The target is a YdhG-like domain-containing protein from Lapidilactobacillus, or possibly one domain of it: MVKYENLPESLAAIPETKYAERIADFIKWVQAEFPNLQLRLAWNQPMFTDHGTFILGLSAAKNHMAIAAEDRAFTKFLPEIEAAGYPHTKQLFQIPWTATIDHDLLKRLIRFNIDDKADVTTVWR

The starting binder is a nanobody: QVQLQESGGGLEQPGGSLRLSCATSGVLISTVLIGWYRQAPGKQRELVATFPFFLGEKYADFVEGRFTISRDNAKNTVYLQMNGLRPEDTAVYYCHAVKDDIVTNKYEQYWGQGTQVTVSS

Co-folded model of the target and the binder:
Amino acid sequence: MVKYENLPESLAAIPETKYAERIADFIKWVQAEFPNLQLRLAWNQPMFTDHGTFILGLSAAKNHMAIAAEDRAFTKFLPEIEAAGYPHTKQLFQIPWTATIDHDLLKRLIRFNIDDKADVTTVWR
Amino acid sequence: QVQLQESGGGLEQPGGSLRLSCATSGVLISTVLIGWYRQAPGKQRELVATFPFFLGEKYADFVEGRFTISRDNAKNTVYLQMNGLRPEDTAVYYCHAVKDDIVTNKYEQYWGQGTQVTVSS
């Protein structure tokens, strides 16, 4: 697997330009709402960290944007994820490209991880 | 250091099944992106299935629901269950791991030696 050097390379790998733009726009929104988060690539995908710990991960799939937030945040917000109509696996939830991004839900989920992981010194909880 | 050992390949008839195993040492499979690639003679190596650690399971389009990737963290082993085998699945299947240490910024890739899968035509 070729290592991408930057976000533009990661986004260029997404076949549909409109989906790459939607992910880029979402990333800009996260950066504006949470300016202390650090953006990087991990396994060629966008990842937000705070003081070296994982907060939020993103990827594009054929039919959705996948959101990763670790088990504790996922479990806490699962009722709201389901109420928003978002499909999910055991570890991820999925925002279909045809669905509206529930920014209030994502803001609360990201804030929860920042606060809950304030004393975490490893990448994963 | 890191070693990936594939097994479970062999000869099958169309419609048959095989289960590939990748026994891993030197790294915990829970900390890496790990999965399967294949290479048919004269073709480029192509992704079959992967566990992108925090991104869920991903399958190539040609899998068409026939293969399932799984793992046993206690045995540090990744599996590929292959059902509905077709002659075009004939290839060497490789286990592949990516260690992306986001603390140290070290990015390392590891390949197994491969296991042959042959589906008669």

The site includes target Trp43, Arg40, Gln45, Met47, Phe54, Trp124 and the N-terminus, met mainly by the binder's CDR2 and CDR3 loops. Numbering is sequential along each chain, not an antibody scheme, and all substitutions are in the binder. Every structure and effect on binding comes from computation, not measurement. Each design modifies the reference, the best design so far.

Binder Phe53, in CDR2, rests against target Trp43 and Trp124. Does Phe53Arg weaken or strengthen the predicted grip?

It strengthens it, and this design becomes the reference. Arg53 keeps both contacts, while binder Phe54 loses target Trp124. Arginine can lie favourably against aromatic rings, but the contacts alone do not explain the gain.

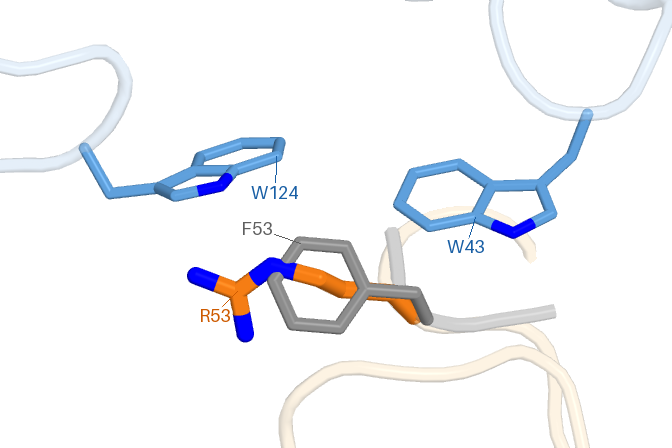
Phe53Arg beside target Trp43 and Trp124, with the old side chain gray, the new one orange and target residues blue. Throughout, dashed lines are the polar contacts of just the one model drawn; only those that persist from model to model count as bonds in the text.

Binder Leu55 touches target Gln45 and Ser59. In CDR3, Val98 touches target Met1 and Trp43, with a backbone hydrogen bond to the latter, which binder Lys99 grazes. Claim: Leu55Ile+Val98Asn+Lys99Leu and the reference bind about equally. True or false?

False; predicted binding is far worse. No reliable pose emerges, and no single substitution can be blamed.

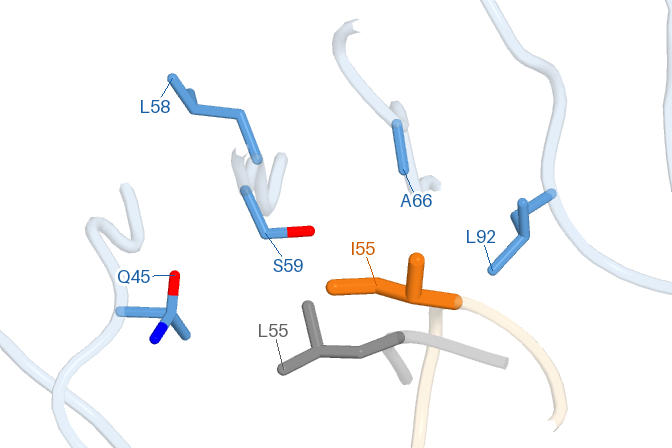
Leu55Ile, overlaid on the reference pose, near target Gln45 and Ser59.

Leu33Phe+Arg53Ile+Phe54Leu changes three neighbours of target Trp43, including Leu33 in CDR1. Binder Phe54 also touches target Met47 and Ala68. What verdict would you give?

Strongly unfavourable; modelled binding falls and the binder's placement is uncertain. Reshaping so much around one tryptophan may spoil the fit.

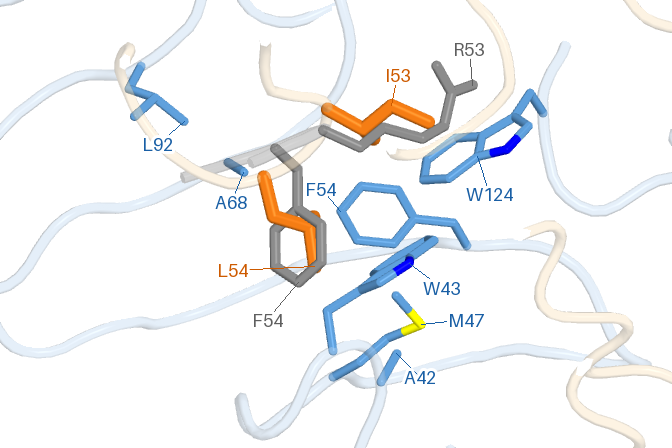
Phe54Leu and Arg53Ile near target Trp43, Met47 and Trp124.

Binder Leu33 and Phe54 meet target Trp43, while Leu55 meets target Gln45. How does Leu33Glu+Phe54Pro+Leu55Phe affect affinity?

Predicted affinity drops sharply, with no dependable pose. A charge in a nonpolar contact or a proline constraining CDR2 could contribute.

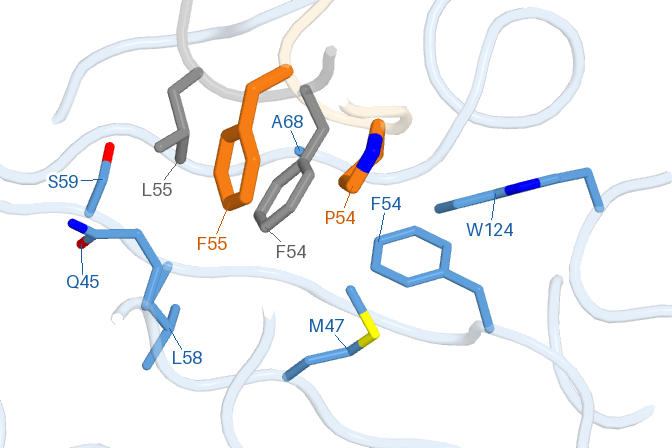
Phe54Pro and Leu55Phe near target Gln45, Met47 and Phe54.

Binder Tyr107, in CDR3, lies against target Met1 and Lys3 and hydrogen-bonds to the Met1 backbone. Is Leu55Ile+Val98Ala+Tyr107Asn, which also alters partners of target Gln45 and Trp43, predicted to improve on the reference?

No, it is a large step backward, and the pose is unresolved. Smaller side chains at 98 and 107 may leave the target's N-terminus poorly held.

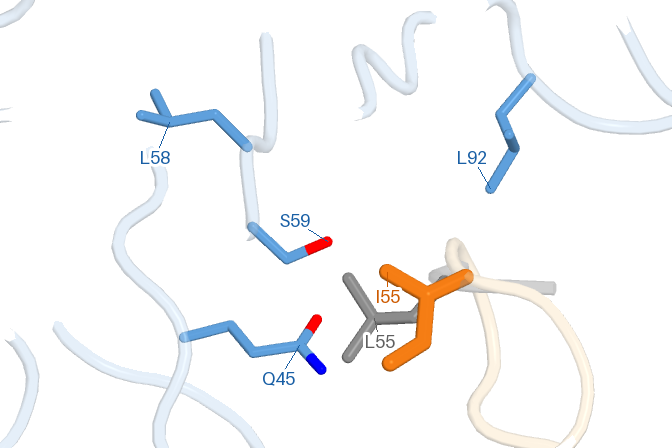
Leu55Ile near target Gln45, Leu58 and Ser59.

Leu55Ile+Val98Asn replaces partners of target Gln45, Ser59, Met1 and Trp43, this time keeping binder Lys99. Does it weaken or strengthen the grip?

It greatly weakens the predicted grip, again without a trustworthy pose. The earlier loss therefore does not require Lys99Leu.

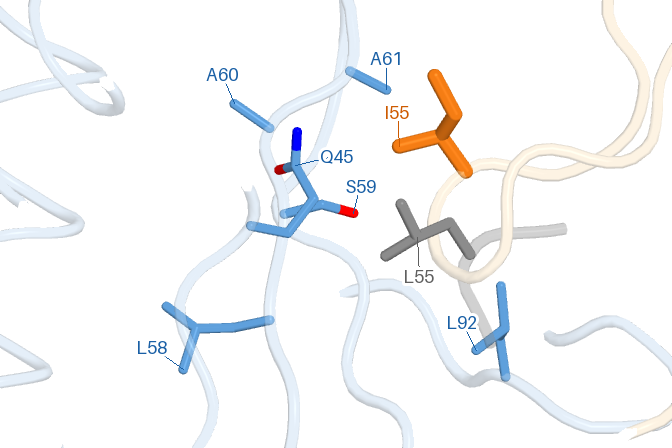
Leu55Ile near target Gln45, Ser59 and Leu92.

Val98Asn alone puts an amide where valine meets target Met1 and Trp43. Claim: this design and the reference bind about equally. True or false?

False; it is predicted to bind worse. Asn98 adds a hydrogen bond to target Trp43 but leaves Met1, and binder Asn105 and Gln109 lose their hydrogen bonds to target Arg40 and Met1. The new bond apparently cannot repay these losses. The drop is milder than with Leu55Ile included, so isoleucine seems costly in that pairing.

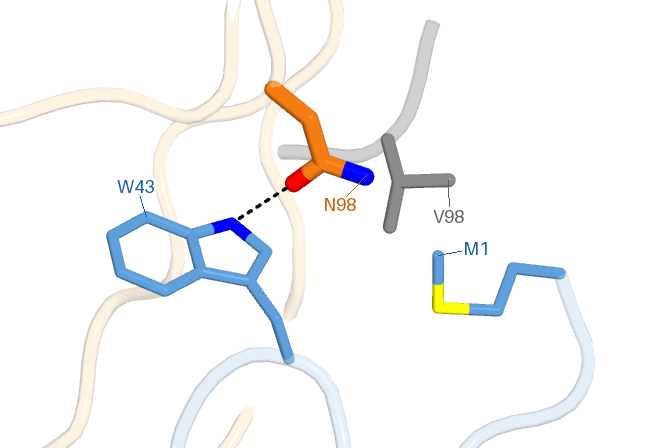
Val98Asn beside target Met1 and Trp43.

Binder Asp100, in CDR3, hydrogen-bonds to the backbone of target Trp43, as Tyr107 does to that of target Met1; Leu55 adjoins target Gln45. What is your verdict on Leu55Tyr+Asp100Ser+Tyr107Phe?

Very unfavourable; computed binding plunges and no clear pose remains. Disturbing both hydrogen bonds is a plausible cause, as is the bulk at 55.

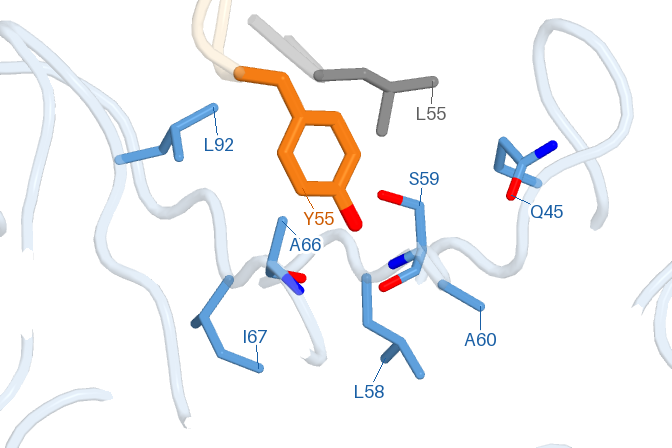
Leu55Tyr, overlaid on the reference pose, near target Gln45, Ser59 and Leu92.

Binder Arg53 touches target Trp43 and Trp124, Leu55 touches target Gln45, and Asn105 in CDR3 hydrogen-bonds to target Arg40. What does Arg53Leu+Leu55Ile+Asn105Phe do to affinity?

Expected affinity decreases greatly. Replacing two polar side chains with nonpolar ones may matter, but there is no credible pose to confirm it.

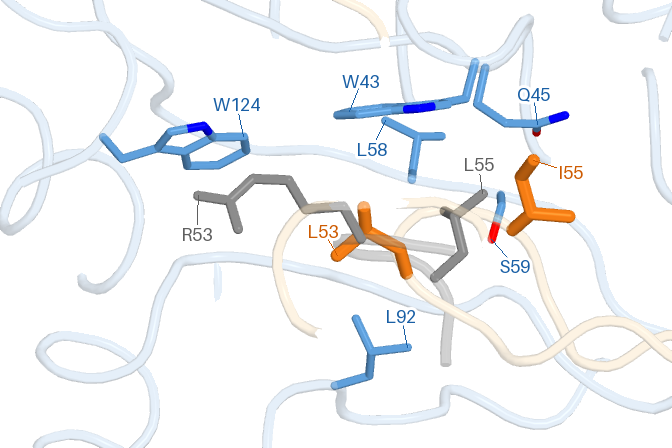
Leu55Ile and Arg53Leu near target Trp43, Gln45 and Trp124.

Val98Leu lengthens the nonpolar side chain touching target Met1 and Trp43. Is it predicted to be an improvement?

No, it is a step backward, with an uncertain pose. Since asparagine also loses here, valine's compact, branched shape may matter as well as its hydrophobicity.

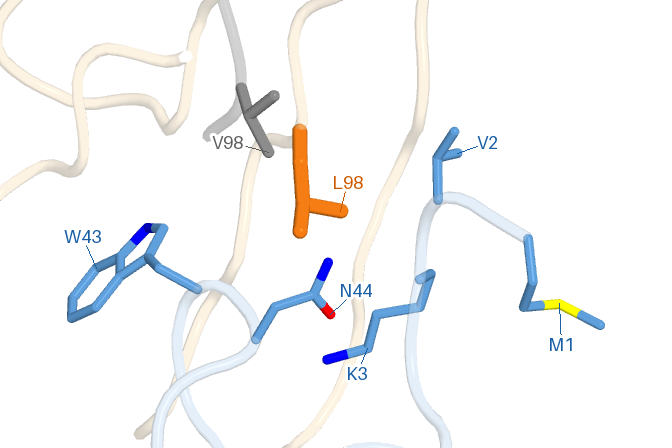
Val98Leu near target Met1, Lys3 and Trp43.

Binder Pro52, in CDR2, has no consistent target contact, and Lys99 only brushes target Trp43. Does Pro52Ala+Lys99Leu weaken or strengthen the grip?

It greatly strengthens the predicted grip, and both substitutions join the reference. Ala52 now meets target Trp43, while Leu99 remains marginal. Binder Phe54 gains target Phe54 and Trp124, whereas binder Arg53, Leu55 and Asn105 release target Trp43, Ser59 and Arg40, respectively. Removing proline may let CDR2 settle differently, though either substitution could be responsible.

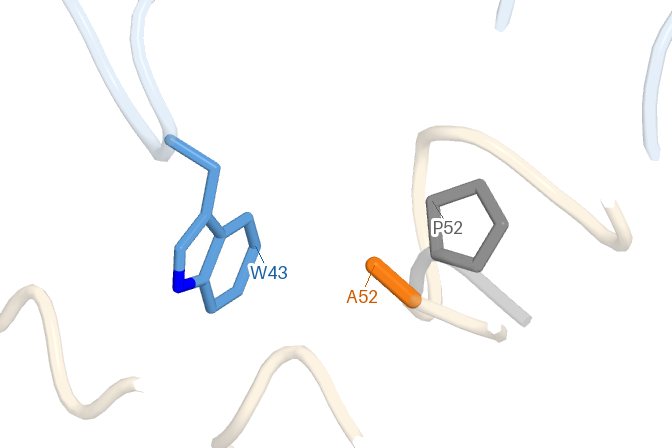
Pro52Ala beside target Trp43.

Binder Arg53 now rests on target Trp124, Gly56 in CDR2 skims target Leu92, and Tyr107 holds target Met1 and Lys3. Claim: Arg53Thr+Gly56Arg+Tyr107Phe binds about as well as the reference. True or false?

False; modelled binding is worse. Arg56 reaches target Leu92, but Thr53 leaves target Trp124, Ala52 leaves target Trp43, and Phe107 packs without the hydrogen bond. These losses probably outweigh the added contact.

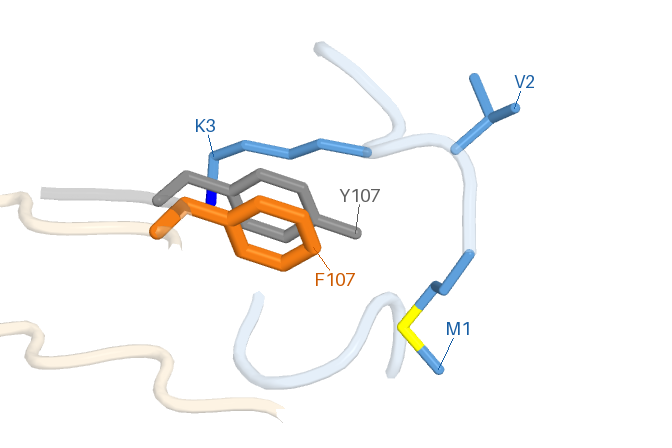
Tyr107Phe beside target Met1, Val2 and Lys3.

Binder Asp100 now forms a salt bridge with target Lys3 besides its bond to Trp43. Binder Tyr107 and Gln109 both hydrogen-bond to the target's Met1 backbone. How would you judge Asp100Met+Tyr107Val+Gln109Trp?

Highly unfavourable; predicted binding falls steeply, without a settled pose. Dismantling this polar network in CDR3 is the likely reason.

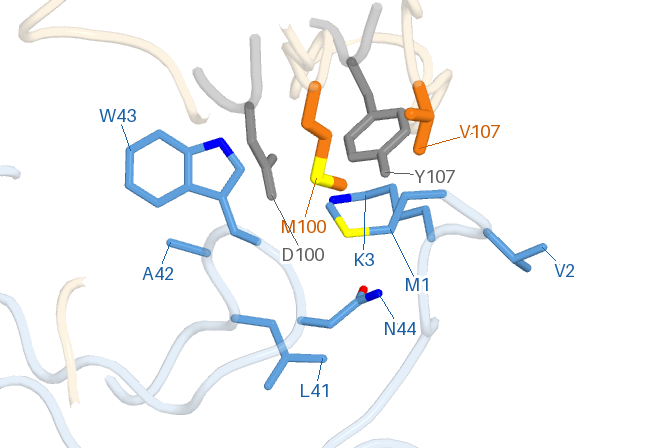
Asp100Met and Tyr107Val, overlaid on the reference pose, near target Met1, Lys3 and Trp43.

Binder Leu55 leans on target Gln45. What effect does Leu55Ser have on affinity?

Computed affinity decreases. Ser55 merely grazes target Ser59 and Leu92. Binder Val103 gains target Val123, but Ala52 loses target Trp43, and binder Phe54 loses target Ala42 and Met47. A larger nonpolar residue at 55 may help seat the whole loop.

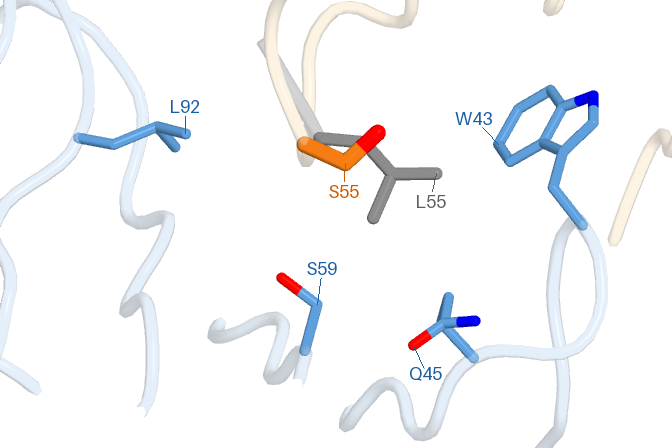
Leu55Ser near target Gln45, Ser59 and Leu92.

Binder Leu33 sits against target Trp43. Is Leu33Ile predicted to improve on the reference?

No, it is a major setback, and the binder cannot be placed reliably. The two residues are isomers, so the position of the branch probably matters for the fit against the ring.

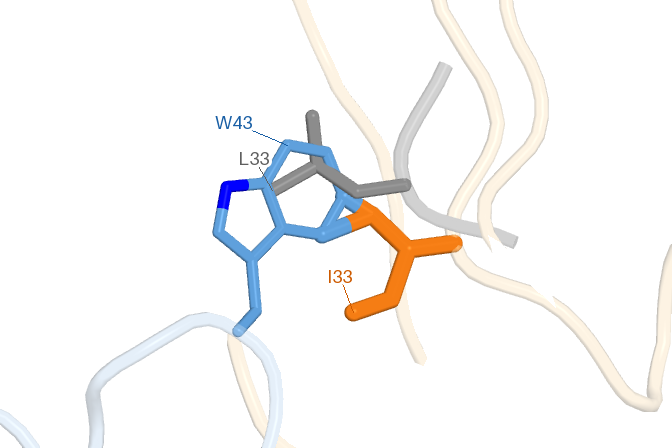
Leu33Ile beside target Trp43.

Binder Ile102, in CDR3, touches target Arg40 and Val123, with a backbone hydrogen bond to Arg40. Binder Asp100 and Tyr107 engage target Trp43, Lys3 and Met1. Does Asp100Phe+Ile102Asp+Tyr107Asp weaken or strengthen the grip?

It severely weakens the modelled grip. Phe100 contacts target Ala42, Trp43, Met47 and Val123, Asp102 forms a salt bridge with target Arg40, and Asp107 touches target Lys3. These contacts apparently cannot replace the lost hydrogen bonds and the salt bridge to Lys3.

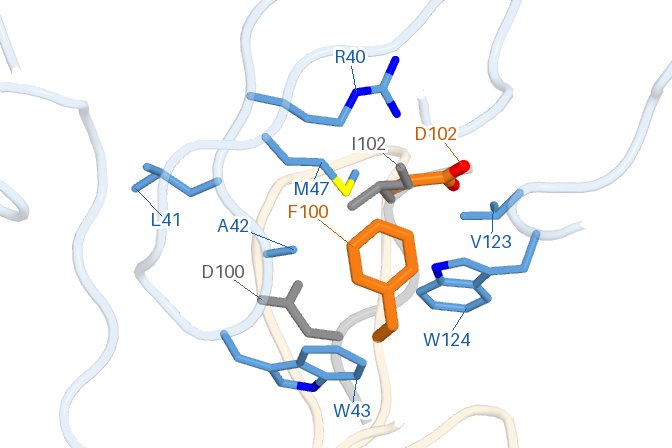
Asp100Phe and Ile102Asp near target Arg40, Trp43 and Val123.

Binder Ala52 and Asp100 adjoin target Trp43, and Leu55 adjoins target Gln45. Claim: Ala52Gly+Leu55Pro+Asp100Ser and the reference bind about equally. True or false?

False; predicted binding is much worse, with no convincing pose. Altered CDR2 flexibility and the missing charge at 100 are both possible causes.

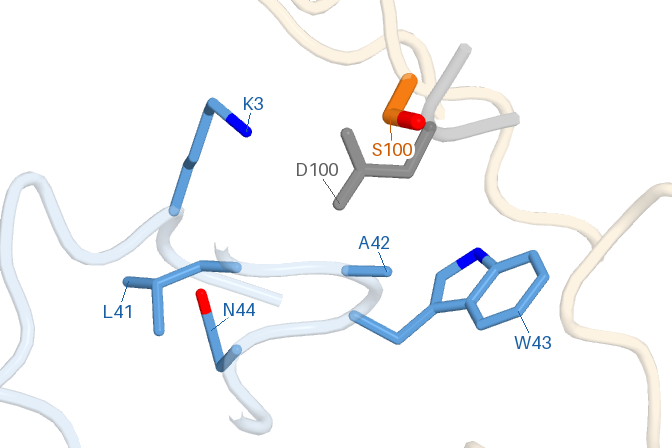
Asp100Ser, overlaid on the reference pose, near target Lys3 and Trp43.

Binder Thr31, in CDR1, brushes target Trp43. Binder Phe54 covers a patch including target Trp43, Met47, Phe54 and Trp124, and binder Leu55 touches target Gln45. What verdict would you give Thr31Asp+Phe54Ser+Leu55Ile?

Favourable; predicted binding goes up, and this design becomes the reference. Asp31 skims both target tryptophans, Ser54 retains only target Phe54, and Ile55 keeps target Gln45. Binder Lys58 gains a hydrogen bond to the backbone of target Ala60, and Arg53 forms a salt bridge with target Glu70. These polar contacts may offset the lost packing, but no one substitution can be credited.

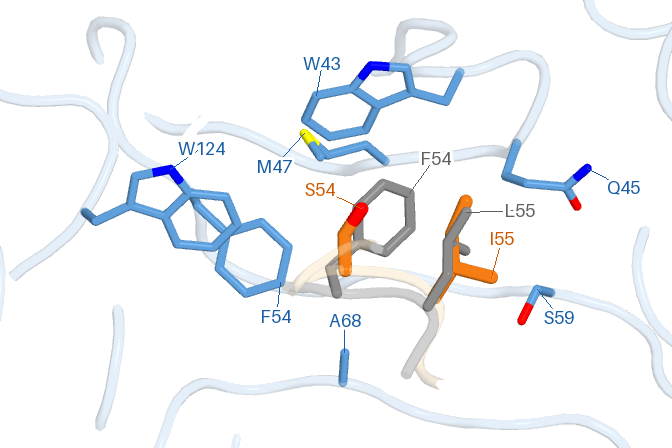
Phe54Ser and Leu55Ile near target Trp43, Gln45 and Phe54.

The best design overall, predicted to bind far better than the start, carries Thr31Asp+Pro52Ala+Phe53Arg+Phe54Ser+Leu55Ile+Lys99Leu: QVQLQESGGGLEQPGGSLRLSCATSGVLISDVLIGWYRQAPGKQRELVATFARSIGEKYADFVEGRFTISRDNAKNTVYLQMNGLRPEDTAVYYCHAVLDDIVTNKYEQYWGQGTQVTVSS

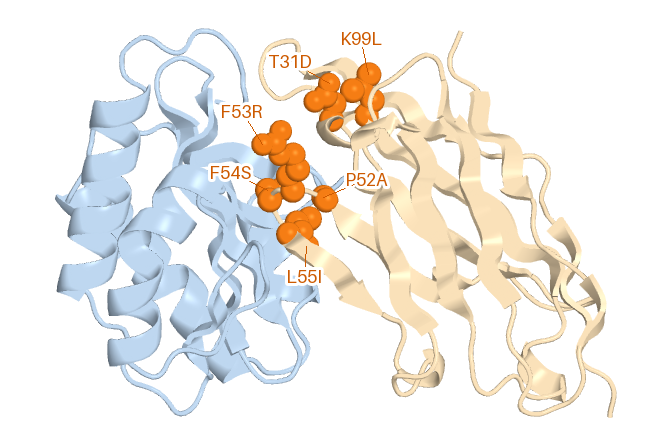
The final complex, with the target pale blue, the binder pale orange and side chains that differ from the start as orange spheres.

The predictions favour a binder that surrounds target Trp43 with closely fitted aliphatic side chains: Leu33, Ala52 and Val98. They also favour keeping CDR3's hydrogen bonds, from Asp100 to target Trp43, from Tyr107 and Gln109 to target Met1, and from the Ile102 backbone to target Arg40. In CDR2, they prefer arginine at 53, beside target Trp124 and Glu70, and leucine or, in some combinations, isoleucine at 55, against target Gln45. Binder position 54 need not be aromatic, at least alongside Asp31 and Ile55. The predictions argue against even conservative substitutions at 33 and 98, against serine at 55, and against trading CDR3's hydrogen bonds for nonpolar bulk.